# Fitting a nanobody to an Aeromonas Hpt domain-containing protein

The surface this nanobody covers is mostly helical, a patch of aromatic, methionine and alanine side chains with charged residues around it. It belongs to the target, an Hpt domain-containing protein from Aeromonas. All structures and outcomes here are computed from predicted interfaces, not measured.

Target sequence: GISWLTLFGDEEVARSMAREYLEANRQDGEDMMLALARQDTQALVETAHRIKGAARMVGQQALATEAAQLEAAARLKQLDRLDELGQTVQALMDAIRGEMELWLDE

Starting nanobody, the binder: QVQLQESGGGLVQAGGSLRLSCAGSGRLSDFLMVAWFRQAPGKEREFVSSILNGRSFLVYRDSVKGRFTIARDNAANAVYLQMNSLKPEDTAVYYCAAFDEDAEKAYWGQGTQVTVSS

The predicted pose of the binder on its target:
């Protein structure tokens, strides 16, 4: 995948990005689950867009792809797809968060 | 082709403040990320701060965290770097850069000199 961290060229910046990503990941996950529960497709579009951008920033292509699919489905109001796509996105976010937390603890 | 222009640099005493501005000929909100870099004489260019489009995902180099704040003003089509508690070590040419979603194409400004005297 694309490594924005290589572009910036040091571990200090990479760790700062990981810390900011963990905060965004937690908040966006909560926002996504709330939007799904309320069937608020506009909030889901906005949240999935944020998840996609953050995933690209940290080089997580699989999450970015799934978030893009969720964003598109929400824009098209494909309601019967949203729960499954949301579960997939959440599972990837959880896995990435666990990996980053371990890395930050060394 | 997007043109970026930095402004707001200058000479300031240690402990002082400056606000840098980055303006673009195209819409900065169309990029994935806008970032500030700096380069001191004889050193490699280093990352300072970035702001991700569409959210408050803000990244700072540890040495500037708590002193520098990056912010976006979409109405003005500008990104700012507020620099407080400046130190002589912050002396550098500061560059604005905008990165597309693929992170393979970046547009760089010409730079603005910041000089912090003791």
């Amino acid at each position: 995948g694309i490594s924005w961290l290589t572009l910036f060229g040091d571990e200090e910046v990479a760790r700062s990005m990981a810390r900011e990503y963990l905060e965004a990941n937690r908040q966006d996950g909560e926002d996504m689950m709330l939007a799904l529960a309320r069937q608020d497709t506009q909030a889901l579009v906005e949240t999935a867009h944020r998840i996609k951008g953050a995933a690209r920033m940290v080089g997580q292509q699989a999450l970015a792809t799934e978030a893009a699919q969720l964003e598109a489905a929400a824009r098209l109001k494909q309601l019967d797809r949203l729960d499954e796509l949301g579960q997939t996105v959440q599972a990837l976010m959880d896995a990435i968060r666990g990996e980053m937390e371990l890395w930050l603890d060394e | 082709q997007v043109q970026l222009q930095e402004s707001g640099g200058g000479l300031v005493q240690a402990g002082g403040s400056l606000r840098l501005s980055c303006a673009g000929s195209g819409r900065l909100s169309d990029f994935l990320m806008v970032a500030w870099f700096r380069q001191a004489p004889g050193k490699e260019r280093e990352f300072v701060s970035s702001i991700l489009n569409g959210r408050s995902f803000l990244v700072y180099r540890d040495s500037v965290k708590g002193r520098f704040t990056i912010a976006r003003d979409n109405a003005a089509n500008a990104v700012y770097l507020q620099m407080n508690s400046l130190k002589p070590e912050d002396t550098a040419v500061y560059y604005c850069a905008a990165f597309d979603e693929d992170a393979e194409k970046a547009y760089w400004g010409q730079g603005t000199q910041v000089t912090v005297s003791s």

Numbering runs sequentially along each chain, without an antibody numbering scheme. At the outset, binder M33, F37, F47 and F99 gather around target L7 and F8, while L52 and F57 of CDR2 cover target A54 and M57. Binder R55, R61, D62 and E101 form salt bridges. Each step makes changes to the incumbent, the best design so far.

## Step 1: F57L + D102L

Does F57L + D102L favour binding or disfavour it? Disfavours it, the prediction says. Binder F57 lies against target E20, Y21, A54 and M57, while D102 only grazes target I2. The variant cannot be placed with confidence, so neither leucine can be singled out. The starting design stays.

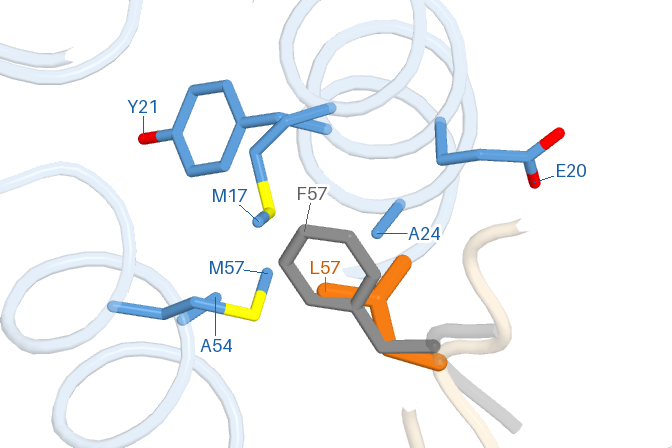
F57L beside target E20, Y21, A54 and M57, with the old side chain gray, the new one orange and target residues blue. Throughout, dashed lines are the polar contacts of just the one model drawn; the text counts only contacts that most of the models share.

## Step 2: R55E + F57I + E101D

Is complex formation favoured or disfavoured by R55E + F57I + E101D? Favoured, as modelled. Binder R55 bridges to target D28 but sits near the like charge of target R50; E55 makes no lasting contact. Binder I57 keeps target A54 and M57 and trades E20 and Y21 for A24, while D101 preserves the salt bridge to target R56. Relief of repulsion and a compact fit may both help. This becomes the incumbent.

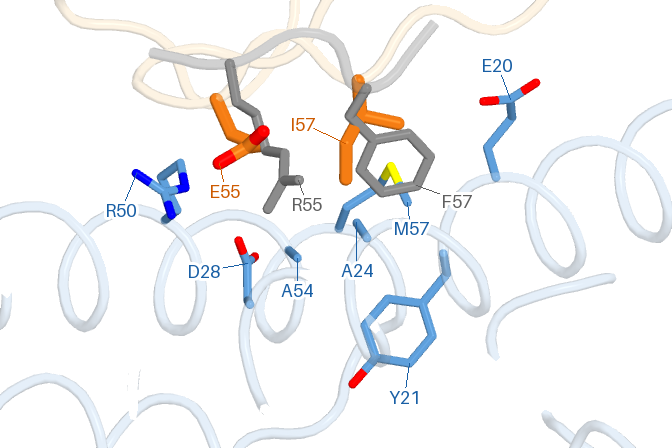
F57I and R55E with target Y21, A24, D28, R50, A54 and M57.

## Step 3: E55R + I57F

How would E55R + I57F change the interaction? It is predicted to weaken it. Binder R55 regains target D28, along with its uneasy neighbour R50, and F57 spreads over target M17, E20, Y21, A24 and A54. Since D101 is retained, this reversal supports E55 and I57 as a pair, despite their smaller footprint. Both stay.

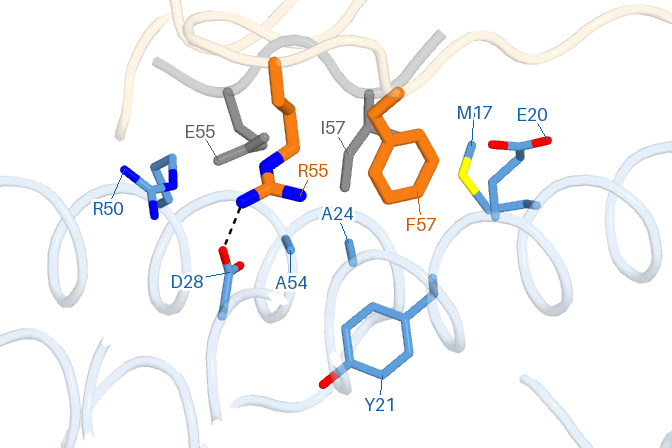
I57F and E55R with target M17, E20, Y21, D28 and R50.

## Step 4: G54H + I57V

Does G54H + I57V help binding or hinder it? It is predicted to hinder it greatly, and no reliable pose emerges. Binder G54 has no regular partner, whereas I57 rests on target A24, A54 and M57. Valine may underfill that spot, or histidine may disturb the loop.

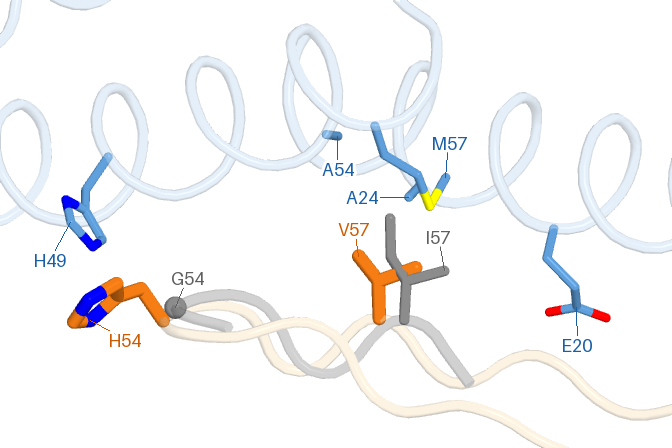
I57V and G54H near target A24, H49, A54 and M57.

## Step 5: L32P + E55N + A103S

Is the complex favoured by L32P + E55N + A103S? It is strongly disfavoured in the model, with its arrangement left uncertain. In the incumbent, binder L32 leans on target R56, A103 touches target L7, and E55 is free. Proline could distort CDR1 and serine makes a nonpolar contact polar, but neither is tested alone.

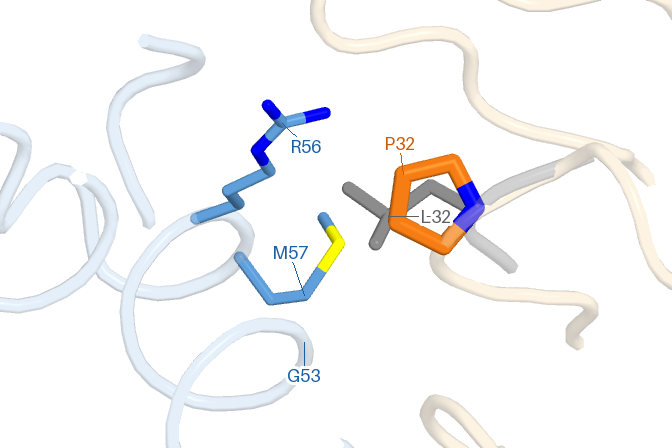
L32P beside target G53, R56 and M57.

## Step 6: L32I + L58Y

How would L32I + L58Y affect the interaction? It is expected to weaken it sharply. Binder I32 meets target G53 and M57 in place of R56, and Y58, like the leucine, only brushes target E20. Binder N53 gains a hydrogen bond to the backbone of target R50, but I57 loses target A54 and M57. That loss plausibly outweighs the new bond.

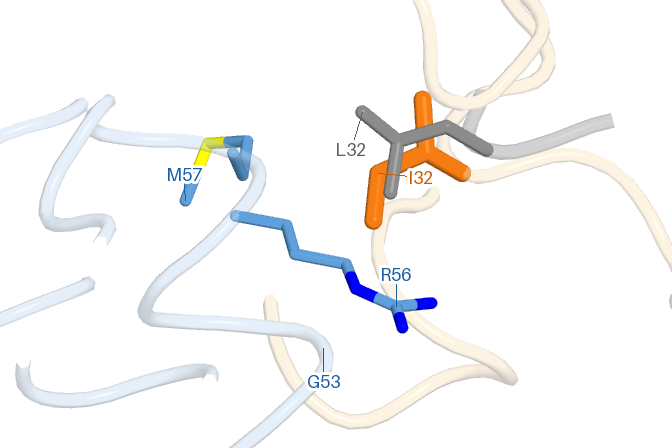
L32I with target G53, R56 and M57.

## Step 7: M33W + E55W + I57W

Does M33W + E55W + I57W favour binding? The prediction is heavily against it and offers no trustworthy pose. Binder M33 already adjoins target F8, and I57 fits against target A24, A54 and M57. Tryptophan may crowd either site; E55 has no steady contact to lose.

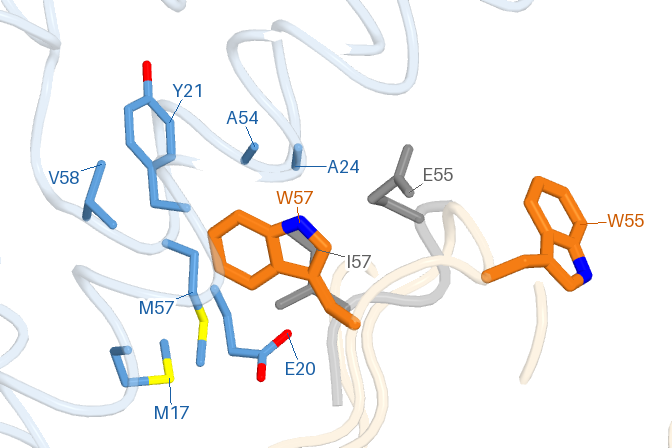
I57W and E55W near target Y21, A24, A54 and M57.

## Step 8: G54R + V59I + D101G

Is complex formation favoured or disfavoured by G54R + V59I + D101G? Strongly disfavoured, by computation, and the binder's placement is unresolved. Glycine cannot keep binder D101's salt bridge to target R56. Isoleucine adds bulk where binder V59 meets target M17 and E20, and arginine charges the previously unengaged position 54. Their separate effects are unknown.

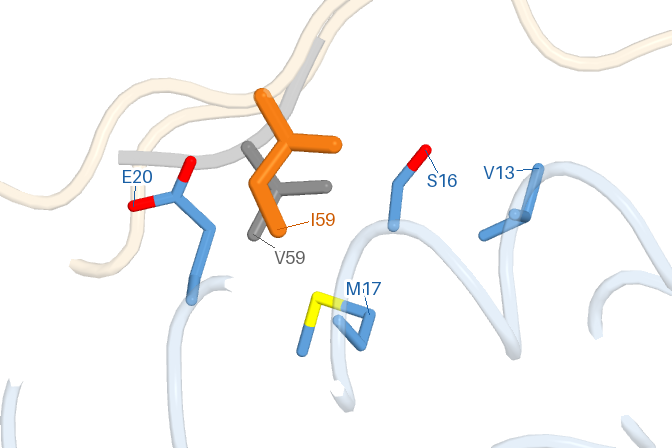
V59I among target V13, S16, M17 and E20.

## Step 9: L52S + G54R + A103V

What would L52S + G54R + A103V do to the interaction? Weaken it, according to the model. Binder R54 gains a hydrogen bond to target H49, and V103 retains alanine's contact with target L7. However, binder L52 covers target G53, A54 and M57, and serine keeps only M57. The lost nonpolar cover may cost more than the bond returns.

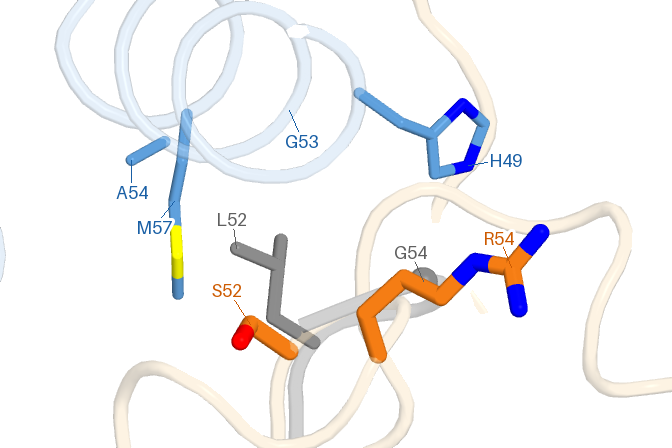
L52S and G54R with target H49, G53, A54 and M57.

## Step 10: L32G + D101G

Does L32G + D101G favour binding or disfavour it? It is predicted to disfavour it. Binder L32 and D101 both hold target R56, by packing and by a salt bridge respectively, and the glycines merely skim it. A new backbone hydrogen bond between binder D30 and target R56 apparently fails to compensate.

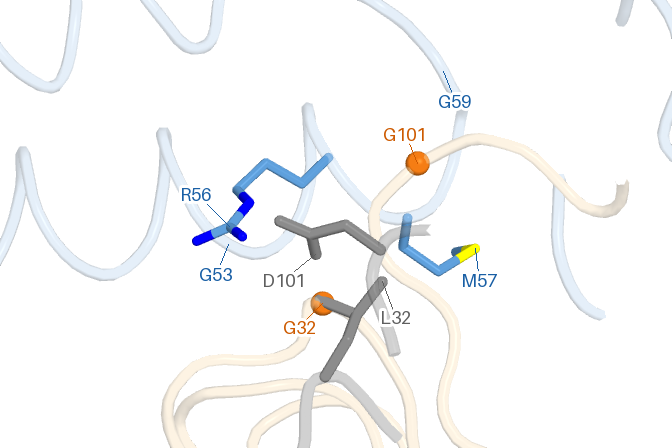
L32G and D101G near target G53, R56, M57 and G59.

## Step 11: L52S + G54F + I57V

Is the complex favoured or disfavoured by L52S + G54F + I57V? Heavily disfavoured in the prediction, which finds no dependable pose. Binder L52 and I57, which share target A54 and M57, shrink together and may leave that patch poorly covered. The ring replacing the unengaged binder G54 could also contribute.

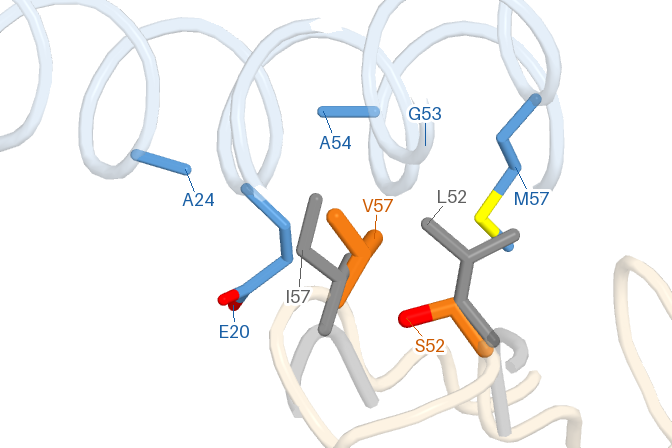
I57V and L52S near target A24, G53, A54 and M57.

## Step 12: L52F + V59Y

How would L52F + V59Y alter the interaction? It would weaken it greatly, as modelled, leaving the docking in doubt. Binder L52 already meets target G53, A54 and M57, and V59 meets target M17 and E20. Aromatic rings may be too large for these occupied spaces.

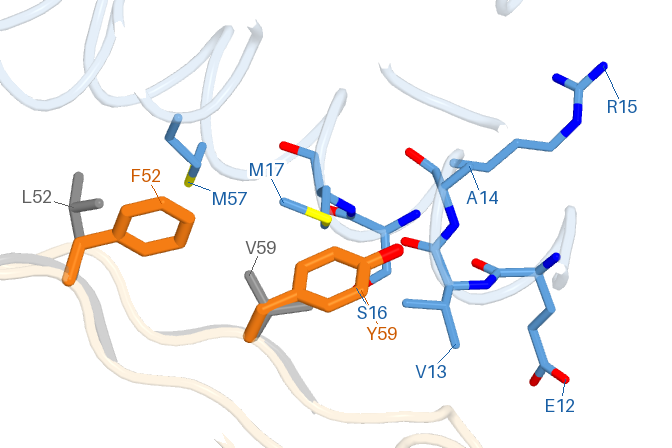
V59Y and L52F, with the variant laid onto the earlier design's pose, beside target V13, S16, M17 and M57.

## Step 13: L32W + E55W

Does L32W + E55W help binding or hinder it? Hinders it, in the prediction. Binder position 32 moves from target R56 to M57, and W55 finds no more of a partner than glutamate does. As in step 6, binder I57 loses target A54 and M57, suggesting that a residue at 32 reaching for target M57 can displace CDR2.

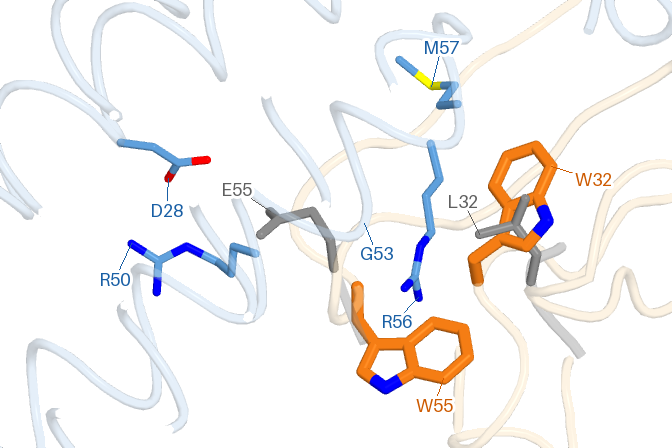
E55W and L32W with target D28, R50, R56 and M57.

## Step 14: G54D + D102E

Is complex formation favoured or disfavoured by G54D + D102E? The model has it favoured. Neither original residue has a steady contact; now binder D54 rests against target H49 and E102 just reaches target R56. Acidic groups may suit this basic stretch, although no new salt bridge appears. Binder L52 loses target G53, and R61 its bridge to target D10. This is the new incumbent.

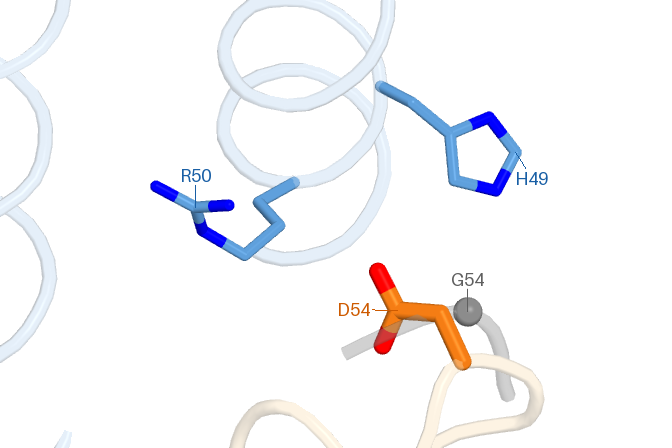
G54D beside target H49 and R50.

## Step 15: L58I + E104R

How would L58I + E104R change the interaction? It is predicted to weaken it severely, with no credible pose. Binder L58 hardly reaches target E20 and E104 has no regular partner, so the contacts do not explain this result.

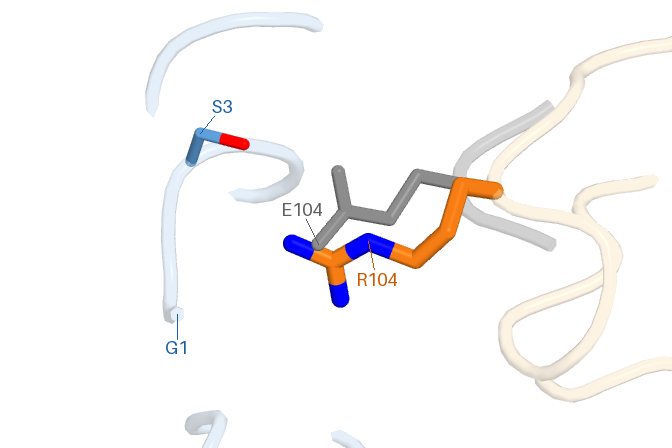
E104R, with the variant laid onto the earlier design's pose, near target G1 and S3.

## Step 16: L32Y + F99G

Does L32Y + F99G favour binding or disfavour it? Strongly disfavours it, by computation. Binder Y32 keeps leucine's contact with target R56 and adds a hydrogen bond to its backbone. Binder F99 lies against target W4 and F8, whereas glycine only brushes L7 and F8. The pose shifts, perhaps to fill the gap: binder A97 and A106 meet target F8, while F47 loses it and I57 loses target A24.

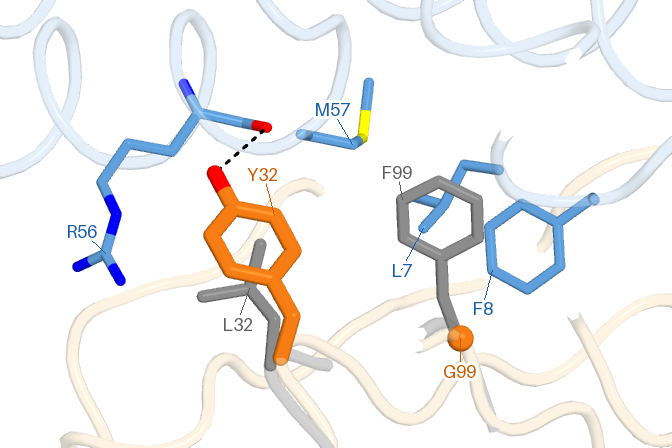
L32Y and F99G, with the old binder laid onto the new pose, near target L7, F8, R56 and M57.

## Step 17: L58V + F99I

Is the complex favoured or disfavoured by L58V + F99I? Favoured, as predicted. Binder V58 grazes target E20 just as leucine does. Binder I99 exchanges the ring's packing against target W4 and F8 for light contact with W4 and L7, and R61 recovers its salt bridge to target D10. Unlike glycine, isoleucine keeps nonpolar bulk and may let the framework settle, though the contacts explain the gain only partly. Both changes are carried forward.

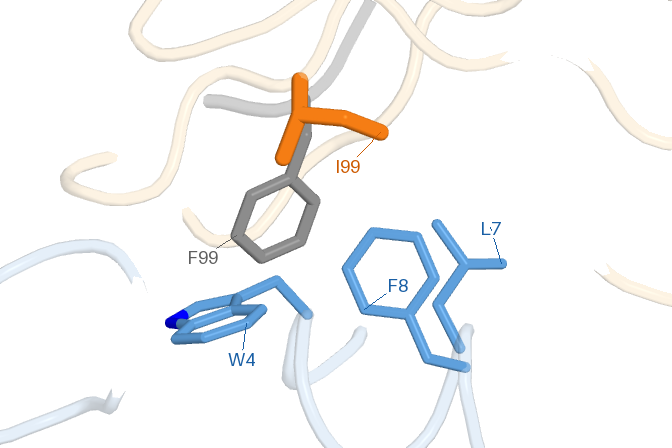
F99I with target W4, L7 and F8.

## Step 18: L52S + I57L

How would L52S + I57L affect the interaction? It is expected to weaken it greatly, and no pose is convincing. Binder L52 touches target M57, and I57 spans target A24, A54 and M57. Serine removes nonpolar surface, while leucine branches differently from isoleucine; either could spoil the fit.

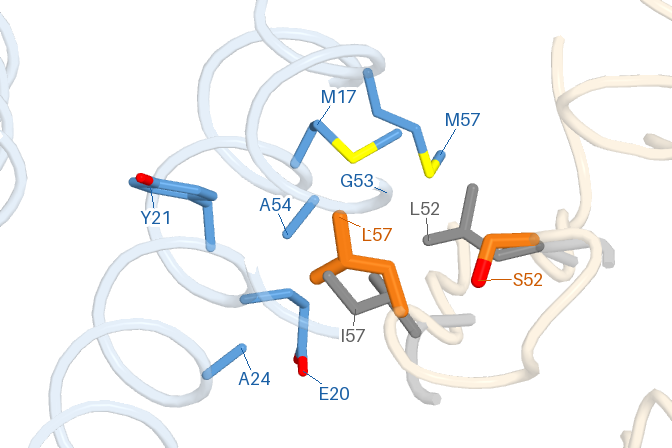
I57L and L52S near target A24, G53, A54 and M57.

## What this target wants from a binder

The best design comes from step 17 and carries G54D + R55E + F57I + L58V + F99I + E101D + D102E. Its predicted interaction is far better than the start's, and its interface is modelled with confidence.

Final sequence: QVQLQESGGGLVQAGGSLRLSCAGSGRLSDFLMVAWFRQAPGKEREFVSSILNDESIVVYRDSVKGRFTIARDNAANAVYLQMNSLKPEDTAVYYCAAIDDEAEKAYWGQGTQVTVSS

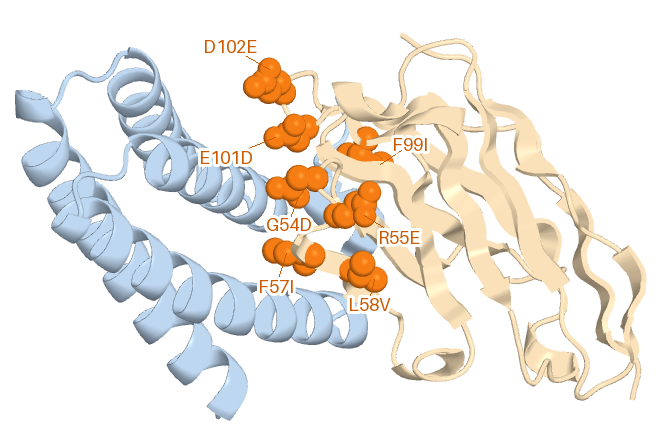
The final complex, with the target pale blue, the binder pale orange and side chains that differ from the start as orange spheres.

The predictions favour moderately sized nonpolar side chains at the centre: binder I57 over target A24, A54 and M57, L52 and M33 against target M57, and V59 along target S16, M17 and E20. Binder F37 and F47 supply aromatic cover for target F8, with a nonpolar residue at 99 nearby.

Around this core, they favour complementary charges. Binder D101 pairs with target R56, which binder L32 also supports. Binder R61 bridges to target D10 and E12, D62 to target R19, and K65 to target E20. Acidic residues at binder 54 and 55 appear to suit the neighbourhood of target H49 and R50.

Because changes come in groups, individual preferences remain inferences. Still, the predictions argue against replacing binder L32, L52 or V59, against leucine, valine or tryptophan at 57, against glycine at 99 or 101, and against added contacts that come at the expense of the nonpolar core.